User: Which surface of the target does this 88-residue minibinder cover?

The target, a polymerase beta nucleotidyltransferase domain-containing protein from Gammaproteobacteria: MKEMIPERVKTIVKVISTEFNHRFQGKANLIWFGSWIKGNAYPQSDIDLAIEYNEELNSQDLTHFRNWLDDFPTLYRIDLVDMKSASDLLKQEIKRYGQRL

The starting binder: LPPSMTKKEKLKVIKKRLFEAAENADLNSIKFGKKTVRVIDDLLDDEEGSEEVIEKGKKKLIKLKKKYPDAKNDEIKDLIDDVMSVIN

In silico complex, binder last:
């Protein structure tokens, strides 16, 4: 059974996913993966997110979202992976364990 | 911090305390703490403890103190000063 995820982490992910979905409106999905989802995170573990594309996205819109995310006020490092460029092993982890937001 | 604790062990403790302090901090203190955690991570990632990486860390901390004069959380500010003390 996974370790319980702290409310502060869930809140951060909810805010980020709400902003992502507002900007891209179903053209892509945000997937939460990595140690928090697998249940082996440390309290300071990174937040790992992946973009799953349903269609091609405007590259400027992606850059704007990445800039917004970089300015987001949290001590957590937020890693945003593009599934198109991810290794096969990473794609398999995301598909097996990831939680679509 | 115990005198037998290594520099890296001290930095890990400071990082943990920064995360705890940030839960109730103002926005500018959170931004200050965020950038300080990045400095700590760079120092922790340096297996050799190189003087170049340490000097870059010191310079970044000095710049960060000037950039965030409106940070209000005293514990975060004290913890950032502790980072400087550990690497001096």
């Amino acid at each position: 059974m996974k370790e319980m995820i702290p409310e502060r982490v869930k809140t951060i992910v909810k805010v980020i996913s709400t902003e992502f979905n507002h900007r891209f409106q179903g053209k892509a999905n945000l997937i939460w993966f990595g140690s928090w989802i697998k249940g082996n995170a440390y309290p300071q573990s990174d937040i790992d997110l992946a973009i799953e594309y349903n269609e091609e996205l405007n590259s400027q819109d992606l850059t704007h979202f990445r800039n917004w995310l970089d300015d987001f006020p949290t001590l957590y490092r937020i890693d945003l992976v593009d599934m198109k460029s991810a290794s096969d092993l990473l794609k398999q982890e995301i598909k097996r364990y990831g939680q679509r937001l | 911090l115990p005198p037998s604790m290594t520099k890296k062990e001290k930095l890990k403790v400071i990082k943990k305390r920064l995360f705890e302090a940030a839960e109730n901090a103002d926005l500018n203190s959170i931004k200050f703490g965020k950038k300080t955690v990045r400095v700590i991570d760079d120092l922790l990632d340096d297996e050799e403890g190189s003087e170049e990486v340490i000097e870059k860390g010191k310079k970044k901390l000095i710049k960060l103190k000037k950039k965030y004069p409106d940070a209000k959380n005293d514990e975060i500010k004290d913890l950032i000063d502790d980072v400087m003390s550990v690497i001096n």

Reply: It mainly covers the target's stretch from Asp70 to Arg77, the end of a helix and the loop after it, along with Gln44 in another loop. The binder faces this surface with its first two helices. Every structure and outcome here is computed, with no lab measurement behind it.

User: Would Asp45→Glu in the binder disrupt binding?

Reply: No, predicted binding looks undisturbed. Neither side chain at this helix 2 position makes steady contact with the target, and the charge is unchanged. The starting binder remains the working design.

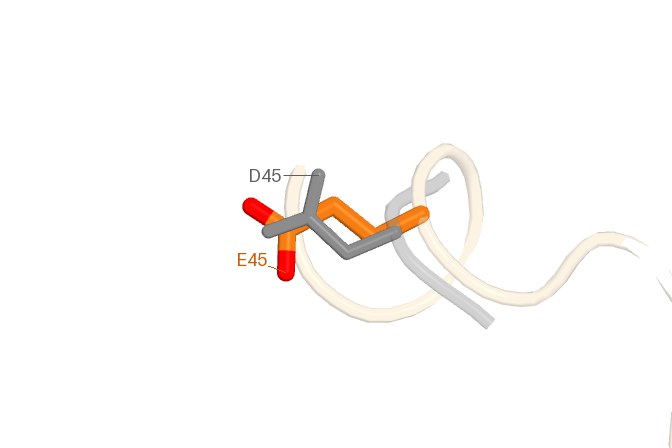
Asp45→Glu, with no target residue near enough to draw; close-ups show the old side chain in gray, the new in orange and target residues in blue. These views use one predicted model apiece and draw its polar contacts as dashes; only those that persist from model to model count as bonds in the text.

User: Does Lys15→Gln compromise binding relative to the working design?

Reply: Yes, it is predicted to, and the edit is dropped. Lys15, in helix 1, only grazes the target's Gln44, yet the variant cannot be placed confidently on the target. So light a contact does not explain the decline.

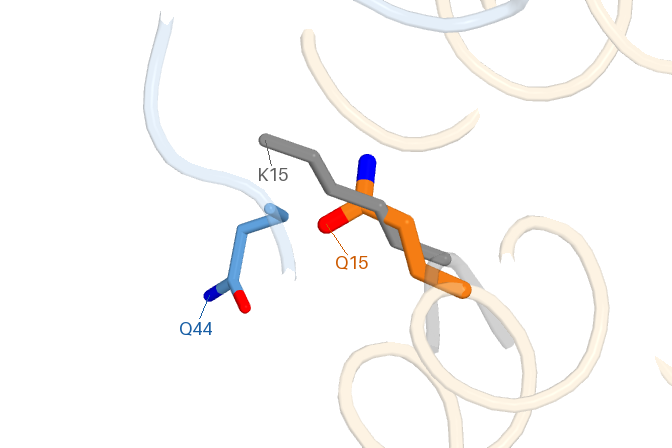
Lys15→Gln beside the target's Gln44.

User: Does Phe19→Leu weaken the interaction?

Reply: Yes, the modelled interaction weakens sharply, so Phe19 stays. Its ring reaches from helix 1 to rest against the target's Gln44, Leu75 and Tyr76. Leucine gives no reliable binding arrangement, perhaps because it is too small to span both loops.

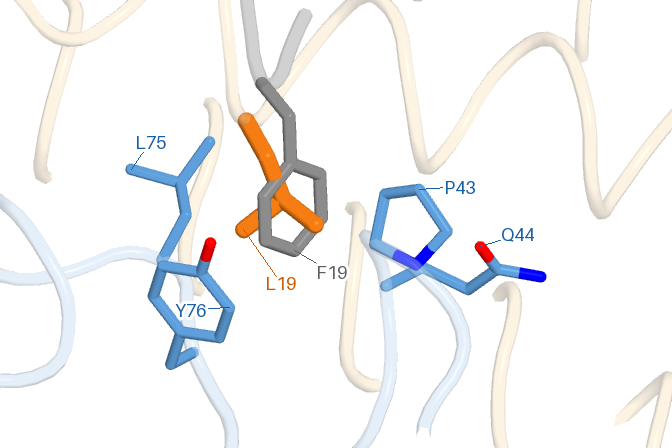
Phe19→Leu with the target's Pro43, Gln44, Leu75 and Tyr76.

User: With Lys16→Arg/Phe19→Leu, should we expect the binder to improve?

Reply: No, expect a decline, and neither edit is kept. Lys16 only brushes the target's Gln44, while Phe19's packing is again at stake, and the variant's placement is uncertain. The drop is smaller than with leucine alone, so Arg16 may compensate somewhat.

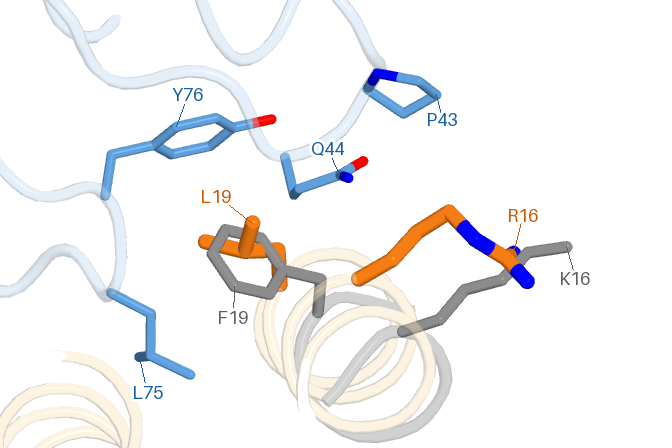
Lys16→Arg/Phe19→Leu with the target's Pro43, Gln44, Leu75 and Tyr76.

User: If the binder carried Asp41→Asn, would binding get stronger?

Reply: No, it is predicted to weaken instead, so Asp41 stays. This helix 2 residue lightly touches the target's Arg77, whereas asparagine makes no steady contact. A negative charge probably suits that positive neighbour.

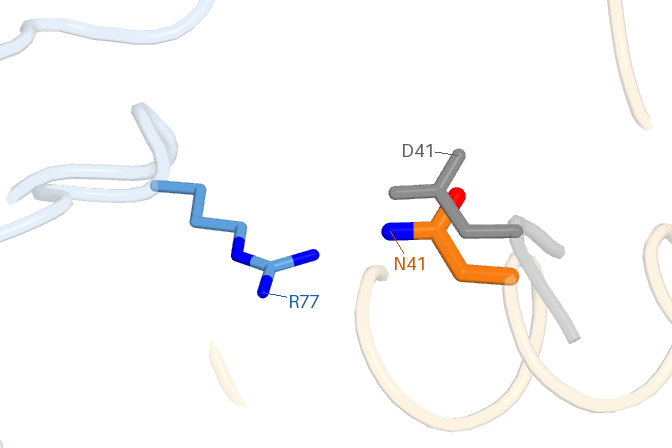
Asp41→Asn near the target's Arg77.

User: Would Ile80→Arg disrupt binding?

Reply: No, it enhances predicted binding, and this variant becomes the working design. Position 80, in helix 4, has no steady target contact before or after. Elsewhere, the binder's Asp45 gains a salt bridge to the target's Arg77, so the benefit may be indirect.

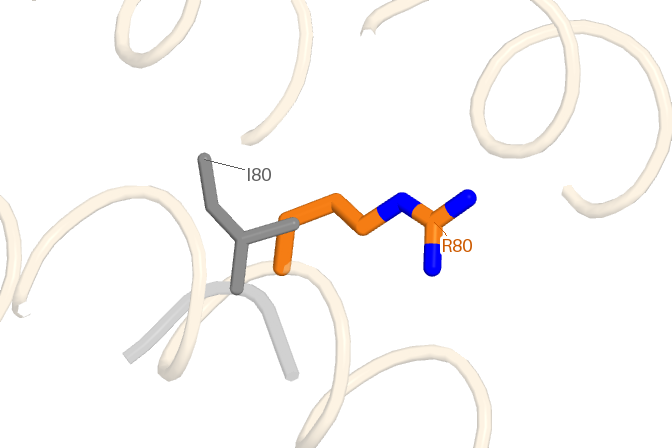
Ile80→Arg, with no target residue near enough to draw.

User: Does Lys34→Leu compromise binding?

Reply: Yes, severely in the prediction, and it is set aside. From helix 2, Lys34 hydrogen-bonds to the backbone of the target's Asp70 and Phe72 and lies against Thr74. Leucine's side chain cannot donate hydrogen bonds, which may be why no convincing complex emerges.

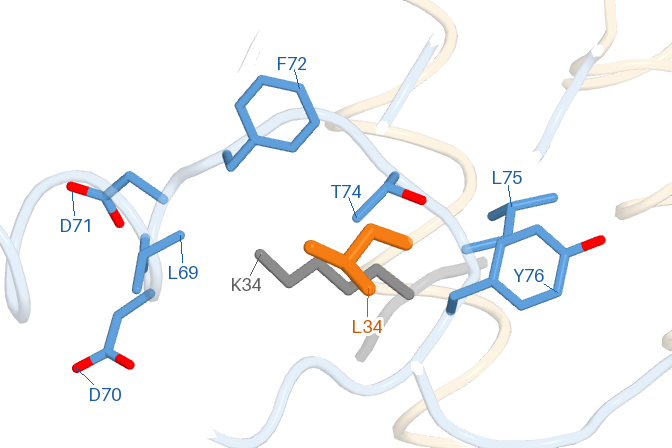
Lys34→Leu with target residues including Asp70, Phe72 and Thr74.

User: Does Ile30→Glu weaken the interaction?

Reply: Yes, the computed interaction is far weaker, so Ile30 stays. It sits in helix 2 against the target's Pro73. Glutamate leaves the binder without a dependable position, plausibly because a charge is costly to bury against proline's nonpolar ring.

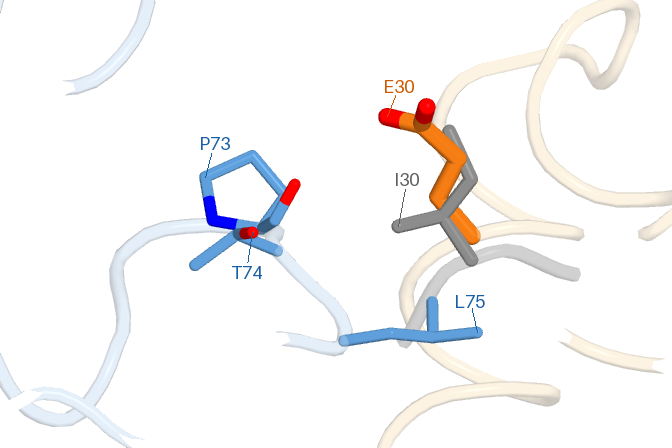
Ile30→Glu with the target's Pro73, Thr74 and Leu75.

User: Should we expect Lys34→Gln/Glu75→Ser to improve the binder?

Reply: Yes, improvement is expected, and both edits join the working design. Like lysine, Gln34 bonds to the target's Phe72 backbone and packs against Thr74, but it trades the Asp70 backbone bond for one to Thr74. The binder's Arg38 also gains a bond to Thr74's backbone. An amide can both donate and accept hydrogen bonds, which may suit this loop. The binder's position 75, in helix 4, makes no steady contact either way, but the two edits' contributions cannot be separated.

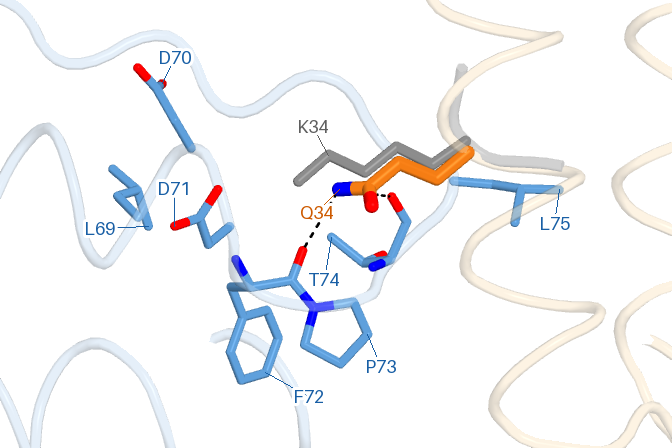
Lys34→Gln with target residues including Asp70, Phe72 and Thr74.

User: With Phe19→Arg/Arg38→Leu, would binding get stronger?

Reply: No, it is predicted to weaken greatly, and the pair is discarded. The binder loses both Phe19's ring and helix 2's Arg38, which now hydrogen-bonds to the backbone of the target's Thr74, Leu75 and Tyr76. No trustworthy arrangement remains, and either loss could be responsible.

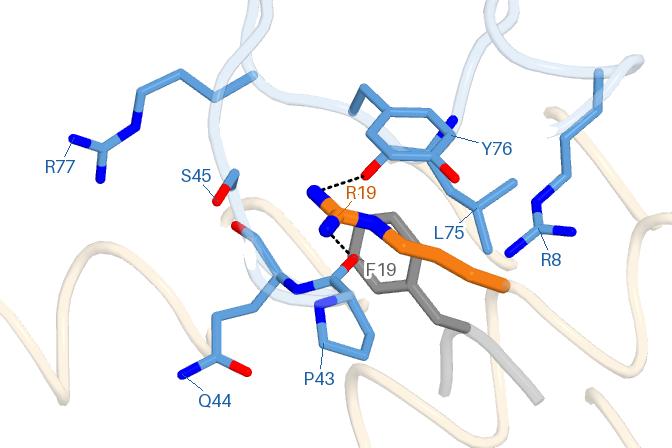
Phe19→Arg with target residues including Gln44, Leu75 and Tyr76.

User: Would Phe19→Asn disrupt binding?

Reply: Yes, predicted binding is badly disrupted, so the working design stands. The variant has no confident placement. A small polar amide is probably a poor substitute for the broad ring against the target's Gln44, Leu75 and Tyr76.

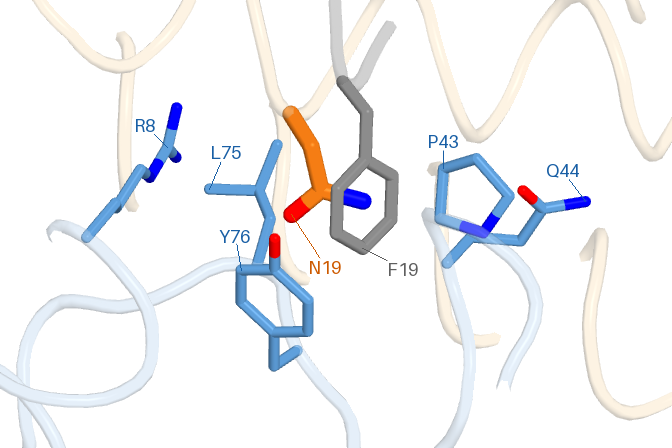
Phe19→Asn with target residues including Gln44, Leu75 and Tyr76.

User: Does Phe19→Val compromise binding?

Reply: Yes, the predicted loss is large, and valine is not kept. It reaches the target's Tyr76 but no longer Gln44 or Leu75. The binder's Gln34 stops packing on Thr74, and Arg38 gives up its bonds to the Thr74 and Leu75 backbone for the target's Asp70. As with leucine, being hydrophobic seems insufficient without the ring's size and shape.

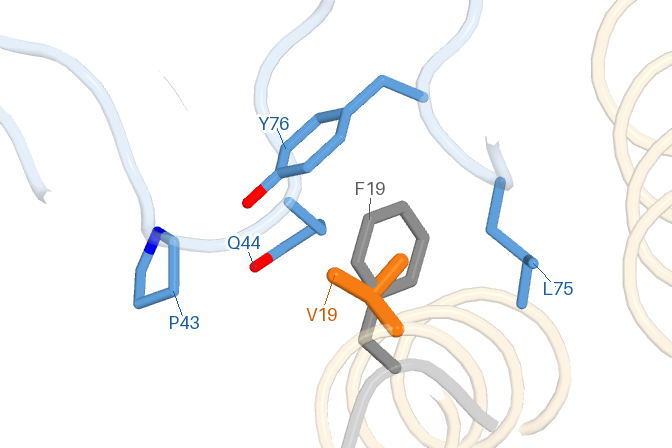
Phe19→Val with the target's Pro43, Gln44, Leu75 and Tyr76.

User: Does Leu27→Trp/Gln34→Lys weaken the interaction?

Reply: Yes, it weakens greatly in the prediction, and both edits are dropped. Trp27, in helix 2, rests on the target's Pro73 as leucine does. Lys34 returns to the Asp70 and Phe72 backbone but loses Thr74, to which the binder's Arg38 also stops bonding. The binder's Lys16 and Asp41 lose their packing too. Tryptophan's bulk may shift the fit, but the lysine could share the blame.

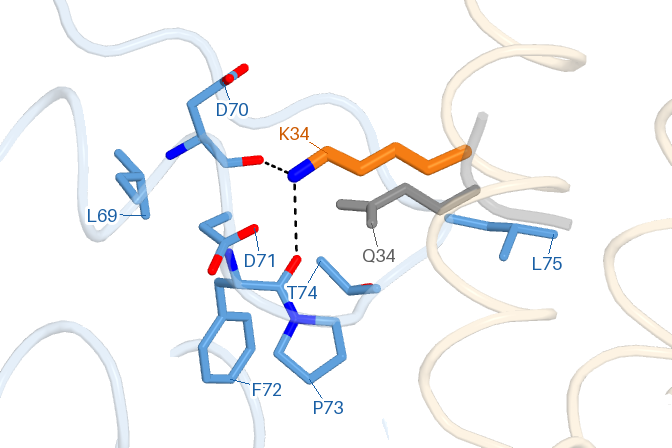
Gln34→Lys with target residues including Asp70, Phe72 and Thr74.

User: If we introduced Gln34→Tyr/Arg38→Asp, should we expect improvement?

Reply: No, expect a steep decline, leaving the working design unchanged. Both original side chains hydrogen-bond to the target loop's backbone, and the variant finds no reliable position. Tyrosine may be too bulky, and aspartate is short and repels backbone carbonyls, but neither is tried alone.

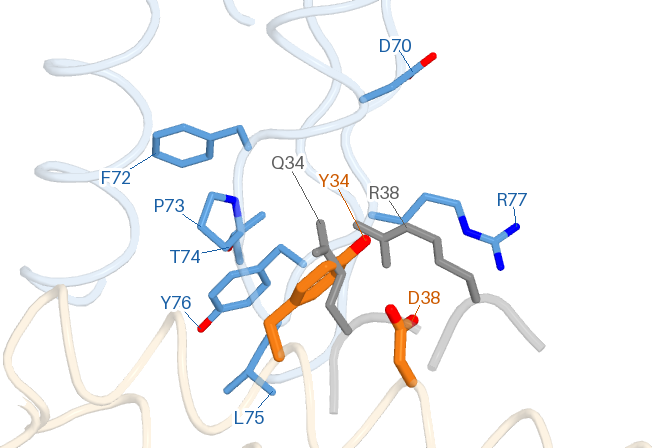
Gln34→Tyr/Arg38→Asp with target residues including Phe72, Thr74, Leu75 and Tyr76.

User: If the binder carried Val37→Leu, would binding get stronger?

Reply: No, predicted binding falls sharply, so Val37 stays. It nestles against the target's Leu75 from helix 2, and with leucine the arrangement becomes uncertain. Both are nonpolar, suggesting there is little room for a longer side chain.

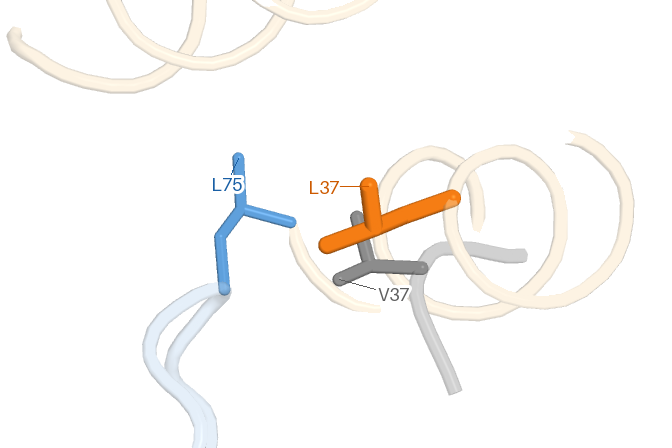
Val37→Leu beside the target's Leu75.

User: Would Arg38→Phe disrupt binding?

Reply: Yes, predicted binding is weaker, and arginine is retained. Phe38 packs against the target's Arg77 but cannot make the backbone bonds to Thr74, Leu75 and Tyr76. The binder's Gln34 also shifts its bonding from the target's Phe72 to Tyr76. The new packing apparently does not repay the lost hydrogen bonds.

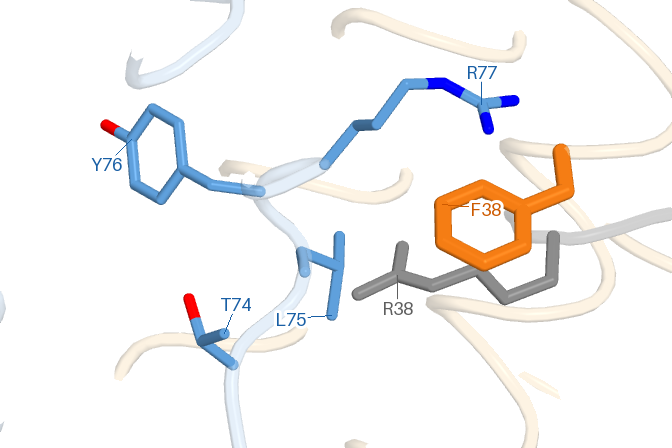
Arg38→Phe with the target's Thr74, Leu75, Tyr76 and Arg77.

User: Does Lys31→Tyr compromise binding?

Reply: No, it is a predicted improvement and enters the working design. Lys31, in helix 2, only skims the target's Pro73. Tyrosine packs against that proline and hydrogen-bonds to the backbone of Asp71. Aromatic rings pair well with proline, and these gains seem to outweigh lost salt bridges from the binder's Glu23 and Asp41 to the target's Arg8 and Arg77, respectively.

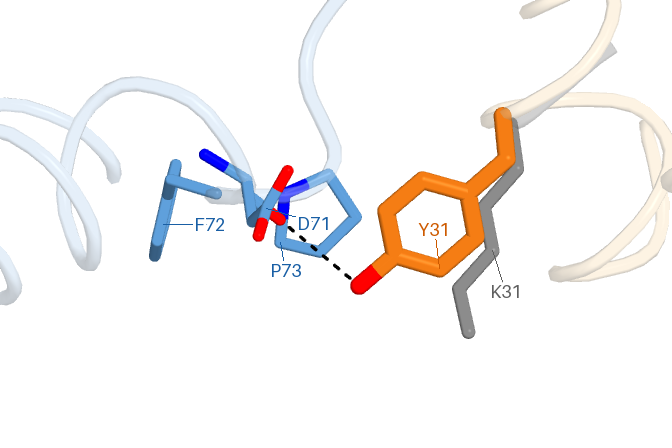
Lys31→Tyr with the target's Asp71, Phe72 and Pro73.

User: Which design is best overall?

Reply: The one carrying Lys31→Tyr/Lys34→Gln/Glu75→Ser/Ile80→Arg. Its interface is modelled with confidence, and it is predicted to bind far better than the starting binder.

Its sequence: LPPSMTKKEKLKVIKKRLFEAAENADLNSIYFGQKTVRVIDDLLDDEEGSEEVIEKGKKKLIKLKKKYPDAKNDSIKDLRDDVMSVIN

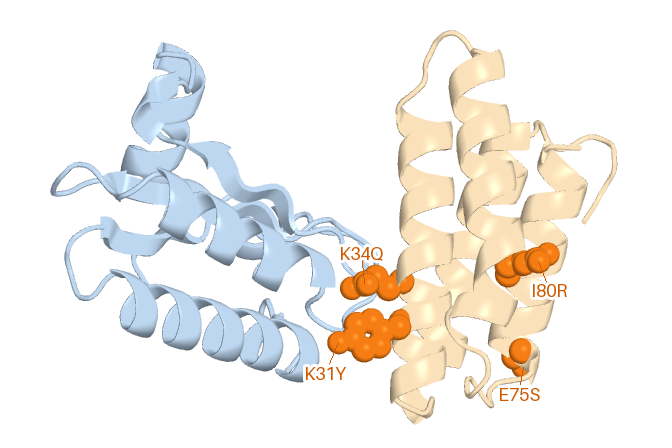
The final complex, with the target in pale blue, the binder in pale orange and side chains that differ from the start as orange spheres.

User: What does this target want from a binder?

Reply: The predictions favor close nonpolar packing combined with hydrogen bonds to the target's backbone from Asp71 to Tyr76. The binder's Phe19 spans the target's Gln44, Leu75 and Tyr76, while compact Ala22 and Val37 flank Leu75. Its Leu27, Ile30 and Tyr31 cover the target's Pro73. The backbone bonds come from the binder's Tyr31, Gln34 and Arg38, which call for polar tips with enough reach. At the edges, the binder's acidic Asp41 and Asp45 face the target's Arg77, and its Lys35 pairs with the target's Asp71.

The predictions argue against replacing the binder's ring at 19, putting a negative charge at 30, lengthening 37, neutralizing 41 or swapping the hydrogen-bond donors at 34 and 38 for nonpolar side chains. They also favor keeping Lys15, though its contacts do not show why.